User: A lone arginine stands among the many acidic side chains of a mostly helical site on barstar, the barnase inhibitor, here from Zymobacter. How does this nanobody meet that site?

Target: MQIPIDGQQIHSFDDFFQQCATALGDEVTWCHDLDGLHELLVTGLPKATTLVWASAATSRAALGDEQYLELVDVLENAVHVQRRFGWAGAFAYQLA

Starting nanobody: QVQLVESGGGLVQPGGSLRLSCVDSRSILDAYSQNWYRQAPGKERELVAALFKSGSTAYADSVKGRFTISRDNAKNTVYLQMRDLKPEDTAVYYCNLELGYRGAGSPWGQGTQVTVSS

A model of the two together, with the target as the first chain:
Amino acid sequence: MQIPIDGQQIHSFDDFFQQCATALGDEVTWCHDLDGLHELLVTGLPKATTLVWASAATSRAALGDEQYLELVDVLENAVHVQRRFGWAGAFAYQLA
Amino acid sequence: QVQLVESGGGLVQPGGSLRLSCVDSRSILDAYSQNWYRQAPGKERELVAALFKSGSTAYADSVKGRFTISRDNAKNTVYLQMRDLKPEDTAVYYCNLELGYRGAGSPWGQGTQVTVSS
């Protein structure tokens, strides 16, 4: 499964959460902070899910470096947690 | 500094049970997740259980259905209940708090030895 993120439409964490929720059909409320996003990415995804963040540089410009890097850290941590469990079909992401 | 103390390990027969404890009064509630790892001789440390702020849990496939992670917020204690223990579960068990999104964890403690042998 792929979670497409349109980076040209990312101006806040809420924008990112909304696009994830749209792809997954989840309620936005449990994904309204970075802790909720992390838990979703670790435990709430179908096997072999890839998040594709298109135009990530545009998102970085709009969010600022600090918020952008926090989102990337959440994505990276989710990959590490799934890898540390040794689960098949682990979560992956691409910054484009 | 965060200082985690693991306890509850020991020698047990196959099929037996142990409950491990991990105590740290200062950061358990603020942690991103509370985790149990184990390390067998000659192997890398592996994640066996995680407990998130929401109360959700996750387990390695090798322990799923046999191990249960929980916490007692009043005692700032995280538990790992291990049932139906197997020789393959023999390891030093460590608890760890995931403190940040970069996978940064609390410093490792000394751990507690679990030995499962007939």
């Amino acid at each position: 499964m792929q979670i497409p993120i349109d980076g040209q439409q990312i101006h806040s964490f809420d924008d990112f959460f909304q696009q994830c929720a749209t792809a997954l059909g989840d309620e936005v409320t449990w994904c309204h902070d970075l802790d909720g996003l992390h838990e979703l990415l670790v435990t709430g995804l179908p096997k072999a899910t890839t998040l594709v963040w298109a135009s990530a540089a545009t998102s970085r410009a709009a969010l600022g470096d600090e918020q952008y890097l926090e989102l990337v850290d959440v994505l990276e941590n989710a990959v590490h947690v799934q890898r540390r469990f040794g689960w098949a079909g682990a979560f992956a992401y691409q910054l484009a | 500094q965060v200082q985690l103390v693991e306890s509850g390990g020991g020698l047990v027969q196959p099929g037996g049970s142990l409950r491990l404890s991990c105590v740290d009064s200062r950061s358990i509630l603020d942690a991103y997740s509370q985790n149990w790892y184990r390390q067998a001789p000659g192997k890398e440390r592996e994640l066996v259980a995680a407990l998130f702020k929401s109360g959700s849990t996750a387990y390695a496939d090798s322990v799923k259905g046999r191990f249960t992670i929980s916490r007692d917020n009043a005692k700032n204690t995280v538990y790992l209940q291990m049932r139906d223990l197997k020789p393959e579960d023999t390891a030093v068990y460590y608890c760890n708090l995931e403190l940040g999104y970069r996978g940064a964890g609390s410093p490792w403690g000394q751990g507690t030895q679990v030995t499962v042998s007939s």

Advisor: The structures are computed rather than measured, so every effect on binding is a prediction too. Numbering runs sequentially along each chain, without an antibody scheme.

That arginine is target R84, which forms a salt bridge with binder E98 and a hydrogen bond with binder Y37. The nanobody's L47, A50 and A58 gather around target F85. Its CDR2 loop meets the helix carrying target H38, E39, V42 and T43, while CDR3 reaches target D73 and N77. This design is the current lead until a candidate improves on it.

User: What does L99G+G100S do in CDR3?

Advisor: This candidate is predicted to bind better and becomes the current lead. Neither position had a steady contact. Now the G99 backbone hydrogen-bonds to target N77, and S100 grazes target D73. In CDR1, binder Y32 trades its hydrogen bond to target H38 for one to D73 and settles against V74 and N77. Moving the flexible glycine may let the loops fit better, though the two replacements cannot be separated.

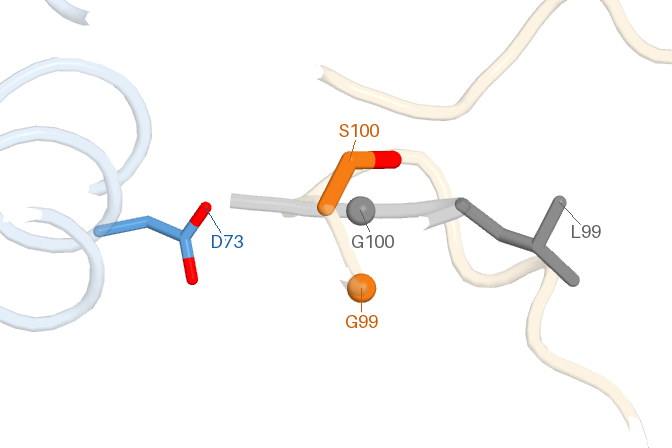
L99G+G100S near target D73, with old side chains gray, new ones orange and target residues blue. Here and below, any dashes link polar atoms that lie close in one sampled model; only those that persist from model to model count as bonds in the text.

User: What about F52Q+Y59Q+G99A+Y101N?

Advisor: It is predicted to bind far worse, and no reliable pose emerges. In the current lead, F52 rests on target E39, V42 and T43, Y101 lies against target E70 and D73, and the backbones of Y59 and G99 bond to target W87 and N77. Trading three aromatic rings for smaller amides plausibly removes too much packing surface.

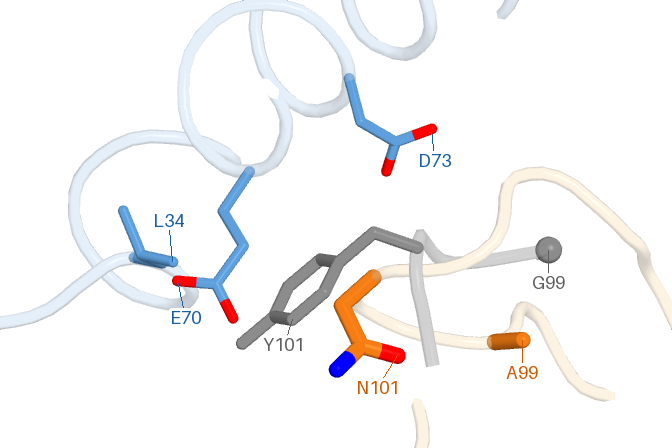
Y101N and G99A overlaid on the earlier pose, with target L34, E70 and D73.

User: And Y32L alone?

Advisor: Expect reduced affinity. The tyrosine packs against target H38, V74 and N77 while hydrogen-bonding to D73. Leucine, shorter and lacking a hydroxyl, reaches only D35 and H38, and binder E98 also loses target N77. The position seems to suit a ring with a polar tip.

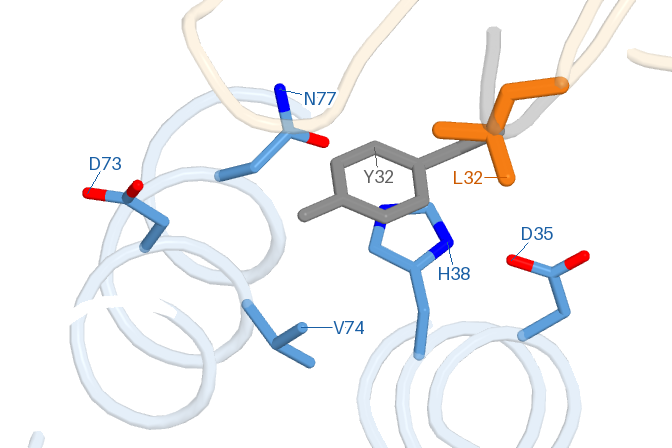
Y32L with target D35, H38, D73, V74 and N77.

User: How does F52T fare in CDR2?

Advisor: Much worse binding is predicted, with no dependable pose. Phenylalanine covers target V42, the methyl-bearing T43 and part of E39. Threonine is probably too small to span that patch.

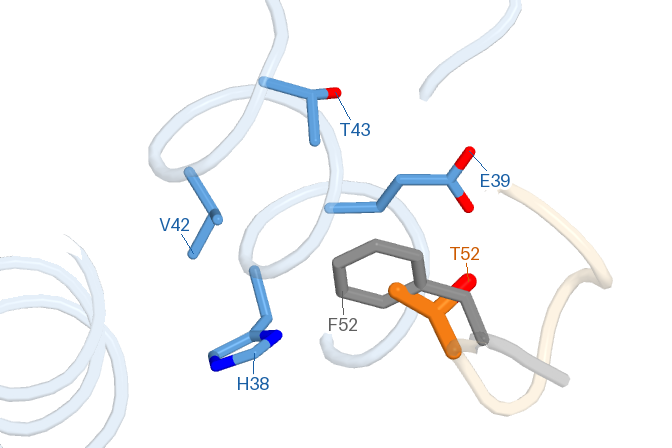
F52T overlaid on the earlier pose, with target H38, E39, V42 and T43.

User: What happens with S54G+S56Y in the same loop?

Advisor: The pair is expected to reduce affinity sharply. Both serines hydrogen-bond to target E39. Afterward, G54 only brushes target D35, while Y56 packs on target H38 and E39 and bonds to H38. Binder F52 loses target V42, and binder Y32 loses D73 and V74, so the bulky ring may make its contacts at the expense of better ones.

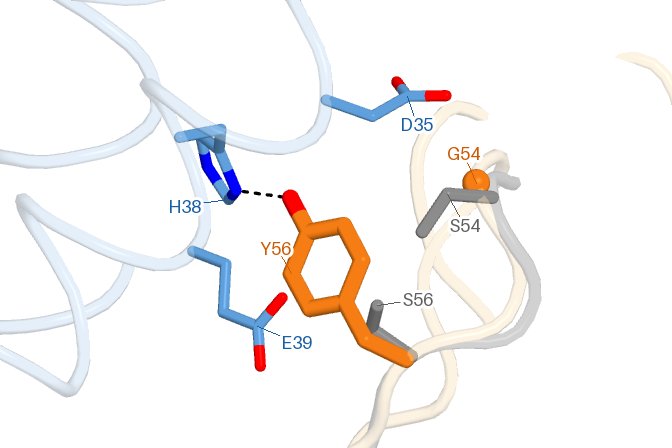
S54G+S56Y with target D35, H38 and E39.

User: What does E98T do in CDR3?

Advisor: This candidate is predicted to bind far worse. The glutamate pairs with target R84, hydrogen-bonds to N77 and packs on N77 and V81. Threonine makes no steady contact, and binder Y32 also loses target D73, V74 and N77. Both length and negative charge appear useful here.

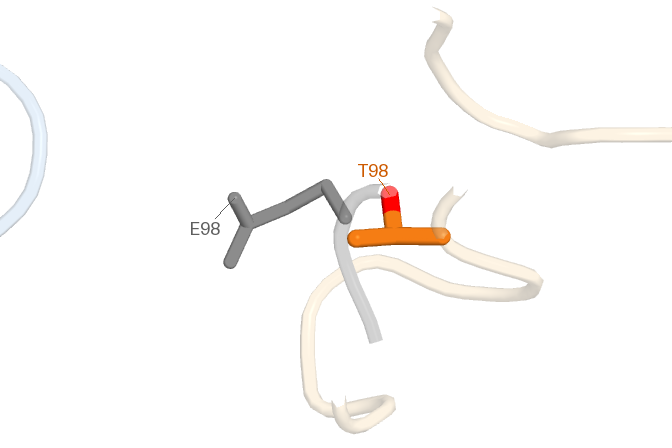
E98T, with no target residue close enough to be drawn.

User: How about F52V?

Advisor: A large drop in affinity is expected, and the model finds no convincing pose. Valine is nonpolar but about as small as threonine, which suggests that hydrophobicity alone cannot replace the ring's coverage of target E39, V42 and T43.

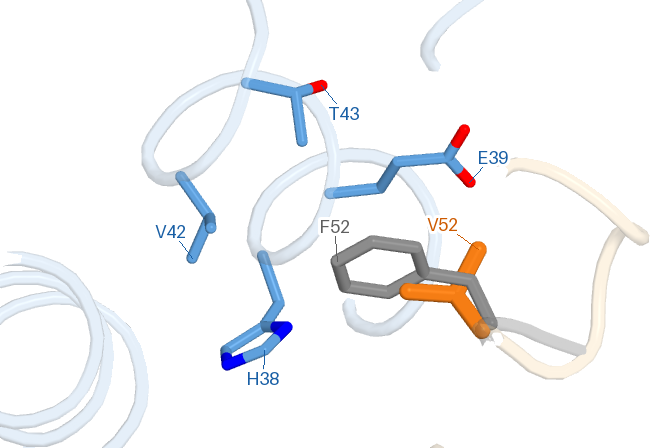
F52V overlaid on the earlier pose, with target H38, E39, V42 and T43.

User: And S54D+Y101K?

Advisor: Together they are predicted to bind much worse, leaving the pose uncertain. Aspartate puts a negative charge where serine bonded to target E39, inviting repulsion. Lysine could complement target E70 and D73 in charge, but lacks the flat ring that packed on them. Either could be responsible.

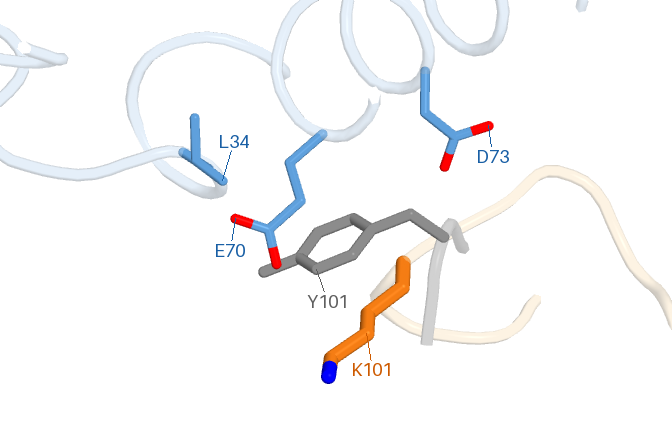
Y101K with target L34, E70 and D73.

User: What comes of Q34P+S56R+G99L+A104P?

Advisor: This set is expected to reduce affinity. R56 turns the serine's hydrogen bond with target E39 into a salt bridge and packs on target W30. L99 touches target V81, and its backbone bonds to H38 instead of N77. Binder positions 34 and 104 have no steady contact before or after. However, binder Y32 loses target H38, D73 and V74, perhaps because the prolines or leucine reshape the loops.

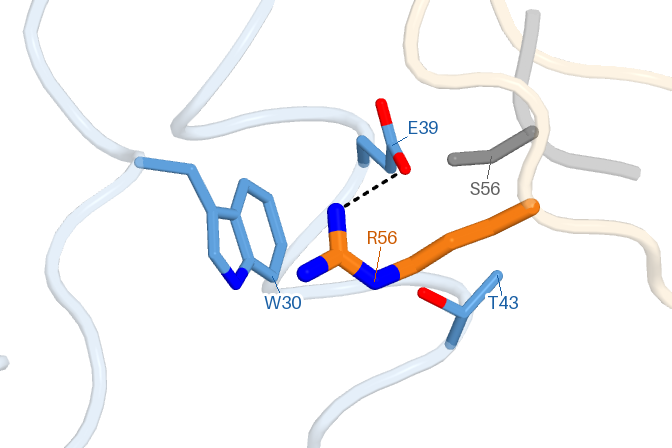
S56R with target W30, E39 and T43.

User: What does A104R do in CDR3?

Advisor: It is expected to enhance affinity, so it joins L99G+G100S in the current lead. The contacts do not explain this: neither alanine nor arginine steadily touches barstar, and binder G99 loses its bond to target N77. Longer-range attraction to the acidic surface is one possibility.

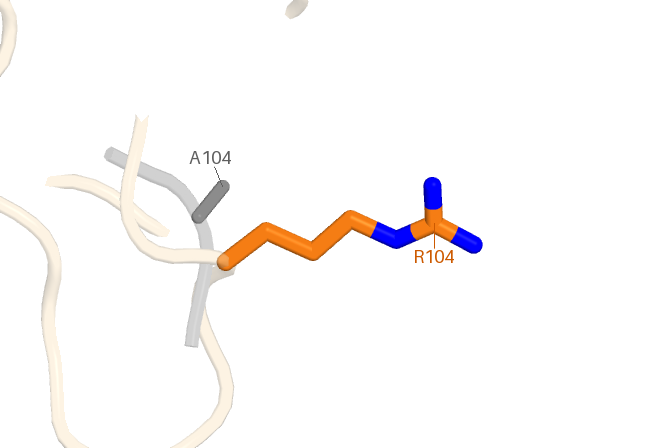
A104R, with no target residue close enough to be drawn.

User: And G105E next door?

Advisor: Here the design is predicted to bind far worse. Neither residue makes a steady contact, and binder Y101 losing target E70 explains little. Glutamate might be repelled by the acidic site, or the loop may need glycine's flexibility.

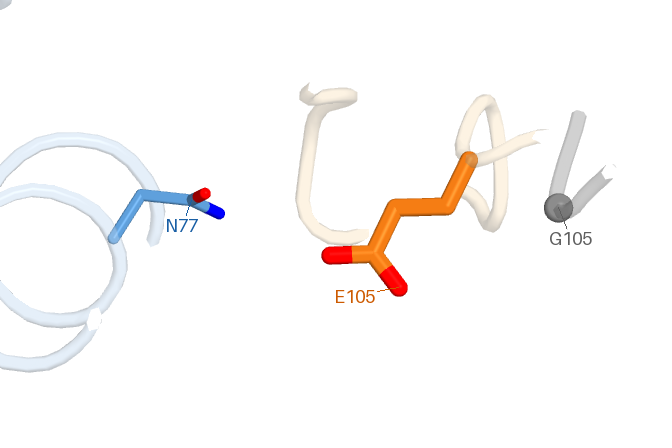
G105E with target N77.

User: How does L29S+S56R+E98L+G99L compare?

Advisor: The prediction is that it binds worse. R56 again pairs with target E39 and packs on W30, but L98 gives up the salt bridge to target R84 and only skims H38 and N77. S29 and L99 make no steady contacts, and binder Y32 loses target D73, V74 and N77. The new salt bridge apparently cannot offset those losses.

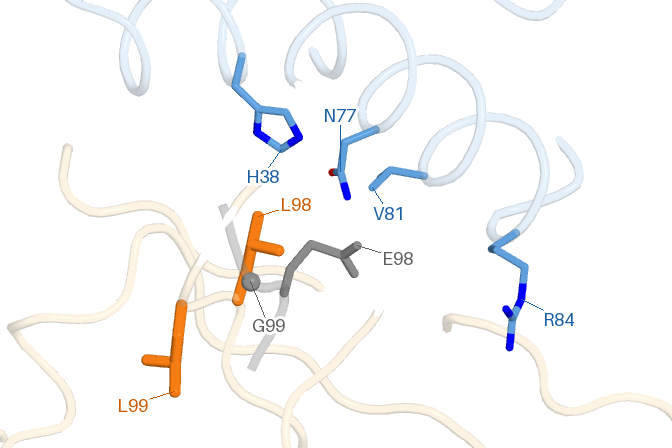
E98L and G99L with target H38, N77, V81 and R84.

User: What about Y32N+K53D+E98P+Y101W?

Advisor: Affinity is expected to fall steeply, and no trustworthy pose is found. In the current lead, CDR2's K53 forms a salt bridge with target D35, which aspartate would likely repel. The candidate also removes the Y32 ring and the partner of target R84, and enlarges the ring lying on target L69, E70 and D73. No single cause can be picked out.

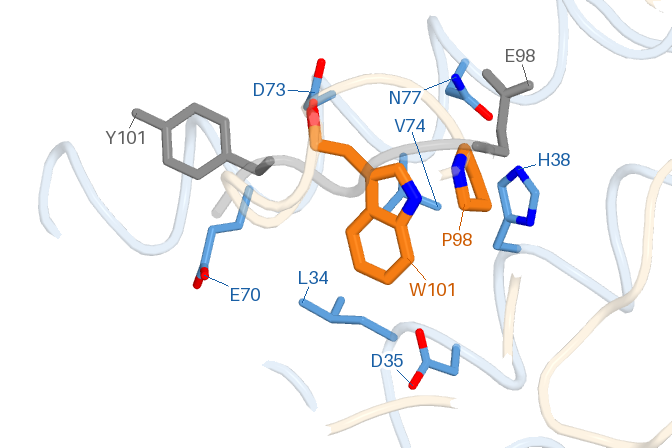
Y101W and E98P with target residues including H38, E70, D73 and N77.

User: What does S54G do by itself?

Advisor: It is predicted to bind about equally well, and the current lead stays. The glycine backbone takes over the hydrogen bond to target E39, and binder S56 adds contacts there. This hydroxyl seems dispensable, which points toward S56Y, or the combination, as the problem in the earlier pair.

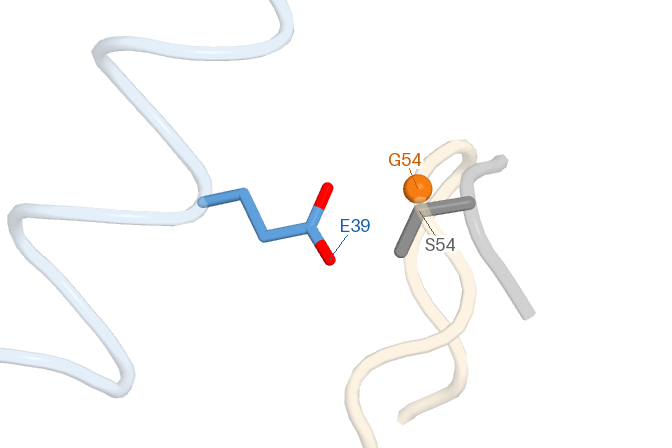
S54G with target E39.

User: And D30G+G105E?

Advisor: The candidate is predicted to bind much worse. Neither position steadily touches barstar before or after, yet binder Y32 loses target D73, V74 and N77. G105E is the likely cause, given its similar effect alone.

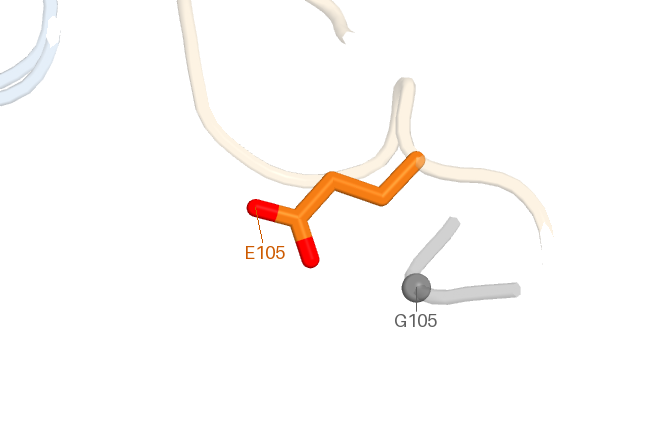
G105E, with no target residue close enough to be drawn.

User: What follows from Y32N+F52Y+Y101V+R102L?

Advisor: These replacements are expected to reduce affinity greatly. Y52 keeps the phenylalanine's contacts and adds target H38, so the trouble may lie elsewhere. N32 reaches only target D35 and H38, and V101 keeps only target D73. L102 trades arginine's salt bridges with target E66 and E70 for packing on E76, N77 and H80. Binder E98 also loses target N77 and V81.

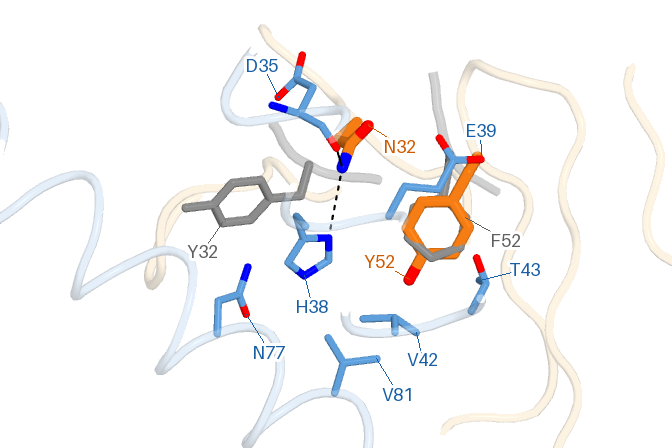
F52Y and Y32N with target residues including D35, H38, E39, V42 and T43.

User: How about A31R+Y32S+A50R+Y101R?

Advisor: Far worse binding is predicted, without a credible pose. A31 only grazes target D35, but A50 sits against target F85, where arginine may not fit. Both tyrosine rings that pack around target D73 are gone as well. Extra positive charge apparently cannot make up for such changes in shape.

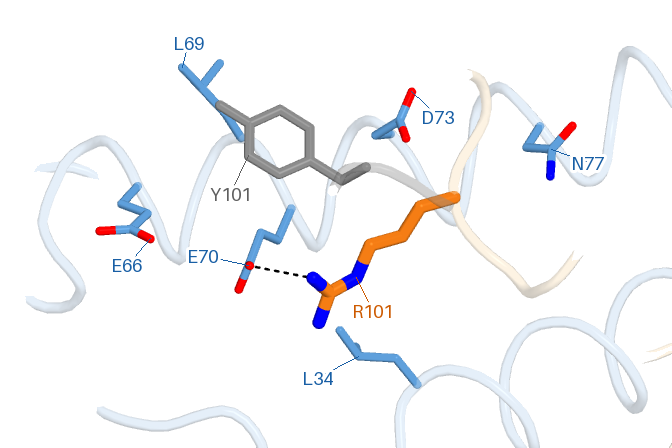
Y101R with target residues including E66, L69, E70 and D73.

User: What does D30G+Q34L+K53H+T57G do?

Advisor: This candidate is predicted to bind better and becomes the current lead. H53 still packs on target D35, though without lysine's salt bridge. The other three positions, in CDR1 and CDR2, make no steady contact before or after. Binder Y32 gains a hydrogen bond to the backbone of target V74, while binder A60 and R102 gain packing on target F85 and E70 respectively. Binder S56 and L47 lose hydrogen bonds to target E39 and R84. A subtle reseating may explain the gain, but no one replacement can be credited.

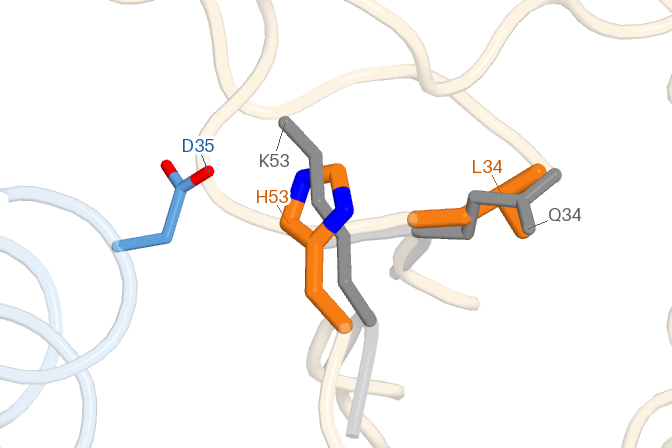
K53H and Q34L with target D35.

User: And F52S?

Advisor: It is expected to reduce affinity severely, with no reliable pose. Like threonine and valine, serine is probably too small to cover target E39, V42 and T43.

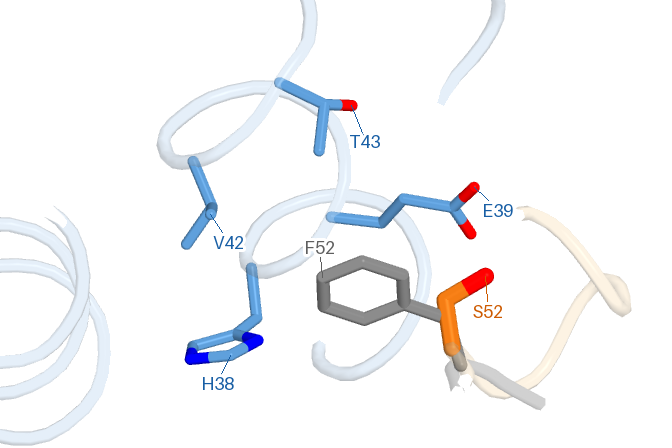
F52S overlaid on the earlier pose, with target H38, E39, V42 and T43.

User: Which design is best overall?

Advisor: The one carrying D30G+Q34L+K53H+T57G+L99G+G100S+A104R. It is predicted to bind far better than the starting nanobody, and its interface is modeled with confidence.

Final nanobody: QVQLVESGGGLVQPGGSLRLSCVDSRSILGAYSLNWYRQAPGKERELVAALFHSGSGAYADSVKGRFTISRDNAKNTVYLQMRDLKPEDTAVYYCNLEGSYRGRGSPWGQGTQVTVSS

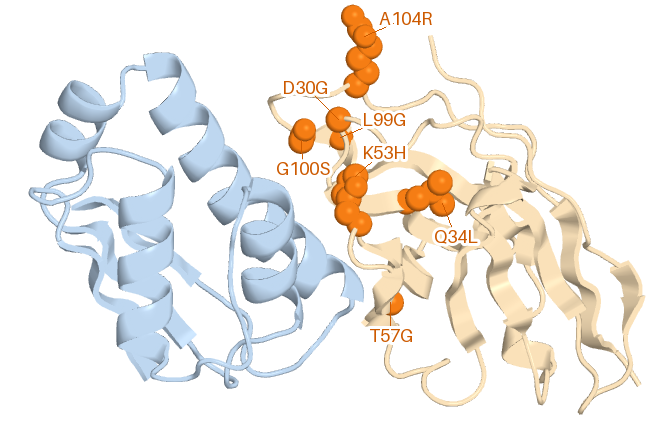
The final complex, with barstar pale blue, the nanobody pale orange and side chains that differ from the start as orange spheres.

User: So what does this target want from a binder?

Advisor: The predictions favor an aromatic ring at binder position 52 over target E39, V42 and T43, a tyrosine at 32 reaching target D73 and V74, and a glutamate at 98 engaging target R84 and N77. Single replacements support all three. Binder Y101, lying on target L69, E70 and D73, also looks worth keeping, although it is only ever replaced in combinations.

Around these, the favored design keeps Y37 against target R84, the nonpolar L47, A50, A58 and A60 around target F85, and small residues at 54 and 56 beside target E39. Its gains come from the edges of the interface, including G99 with S100 and an arginine at 104.

The predictions argue against shrinking the rings at 32 and 52, removing the charge at 98 or placing glutamate at 105. Less certainly, they disfavor bulk at 50 or 56 and acidic side chains facing target D35 or E39.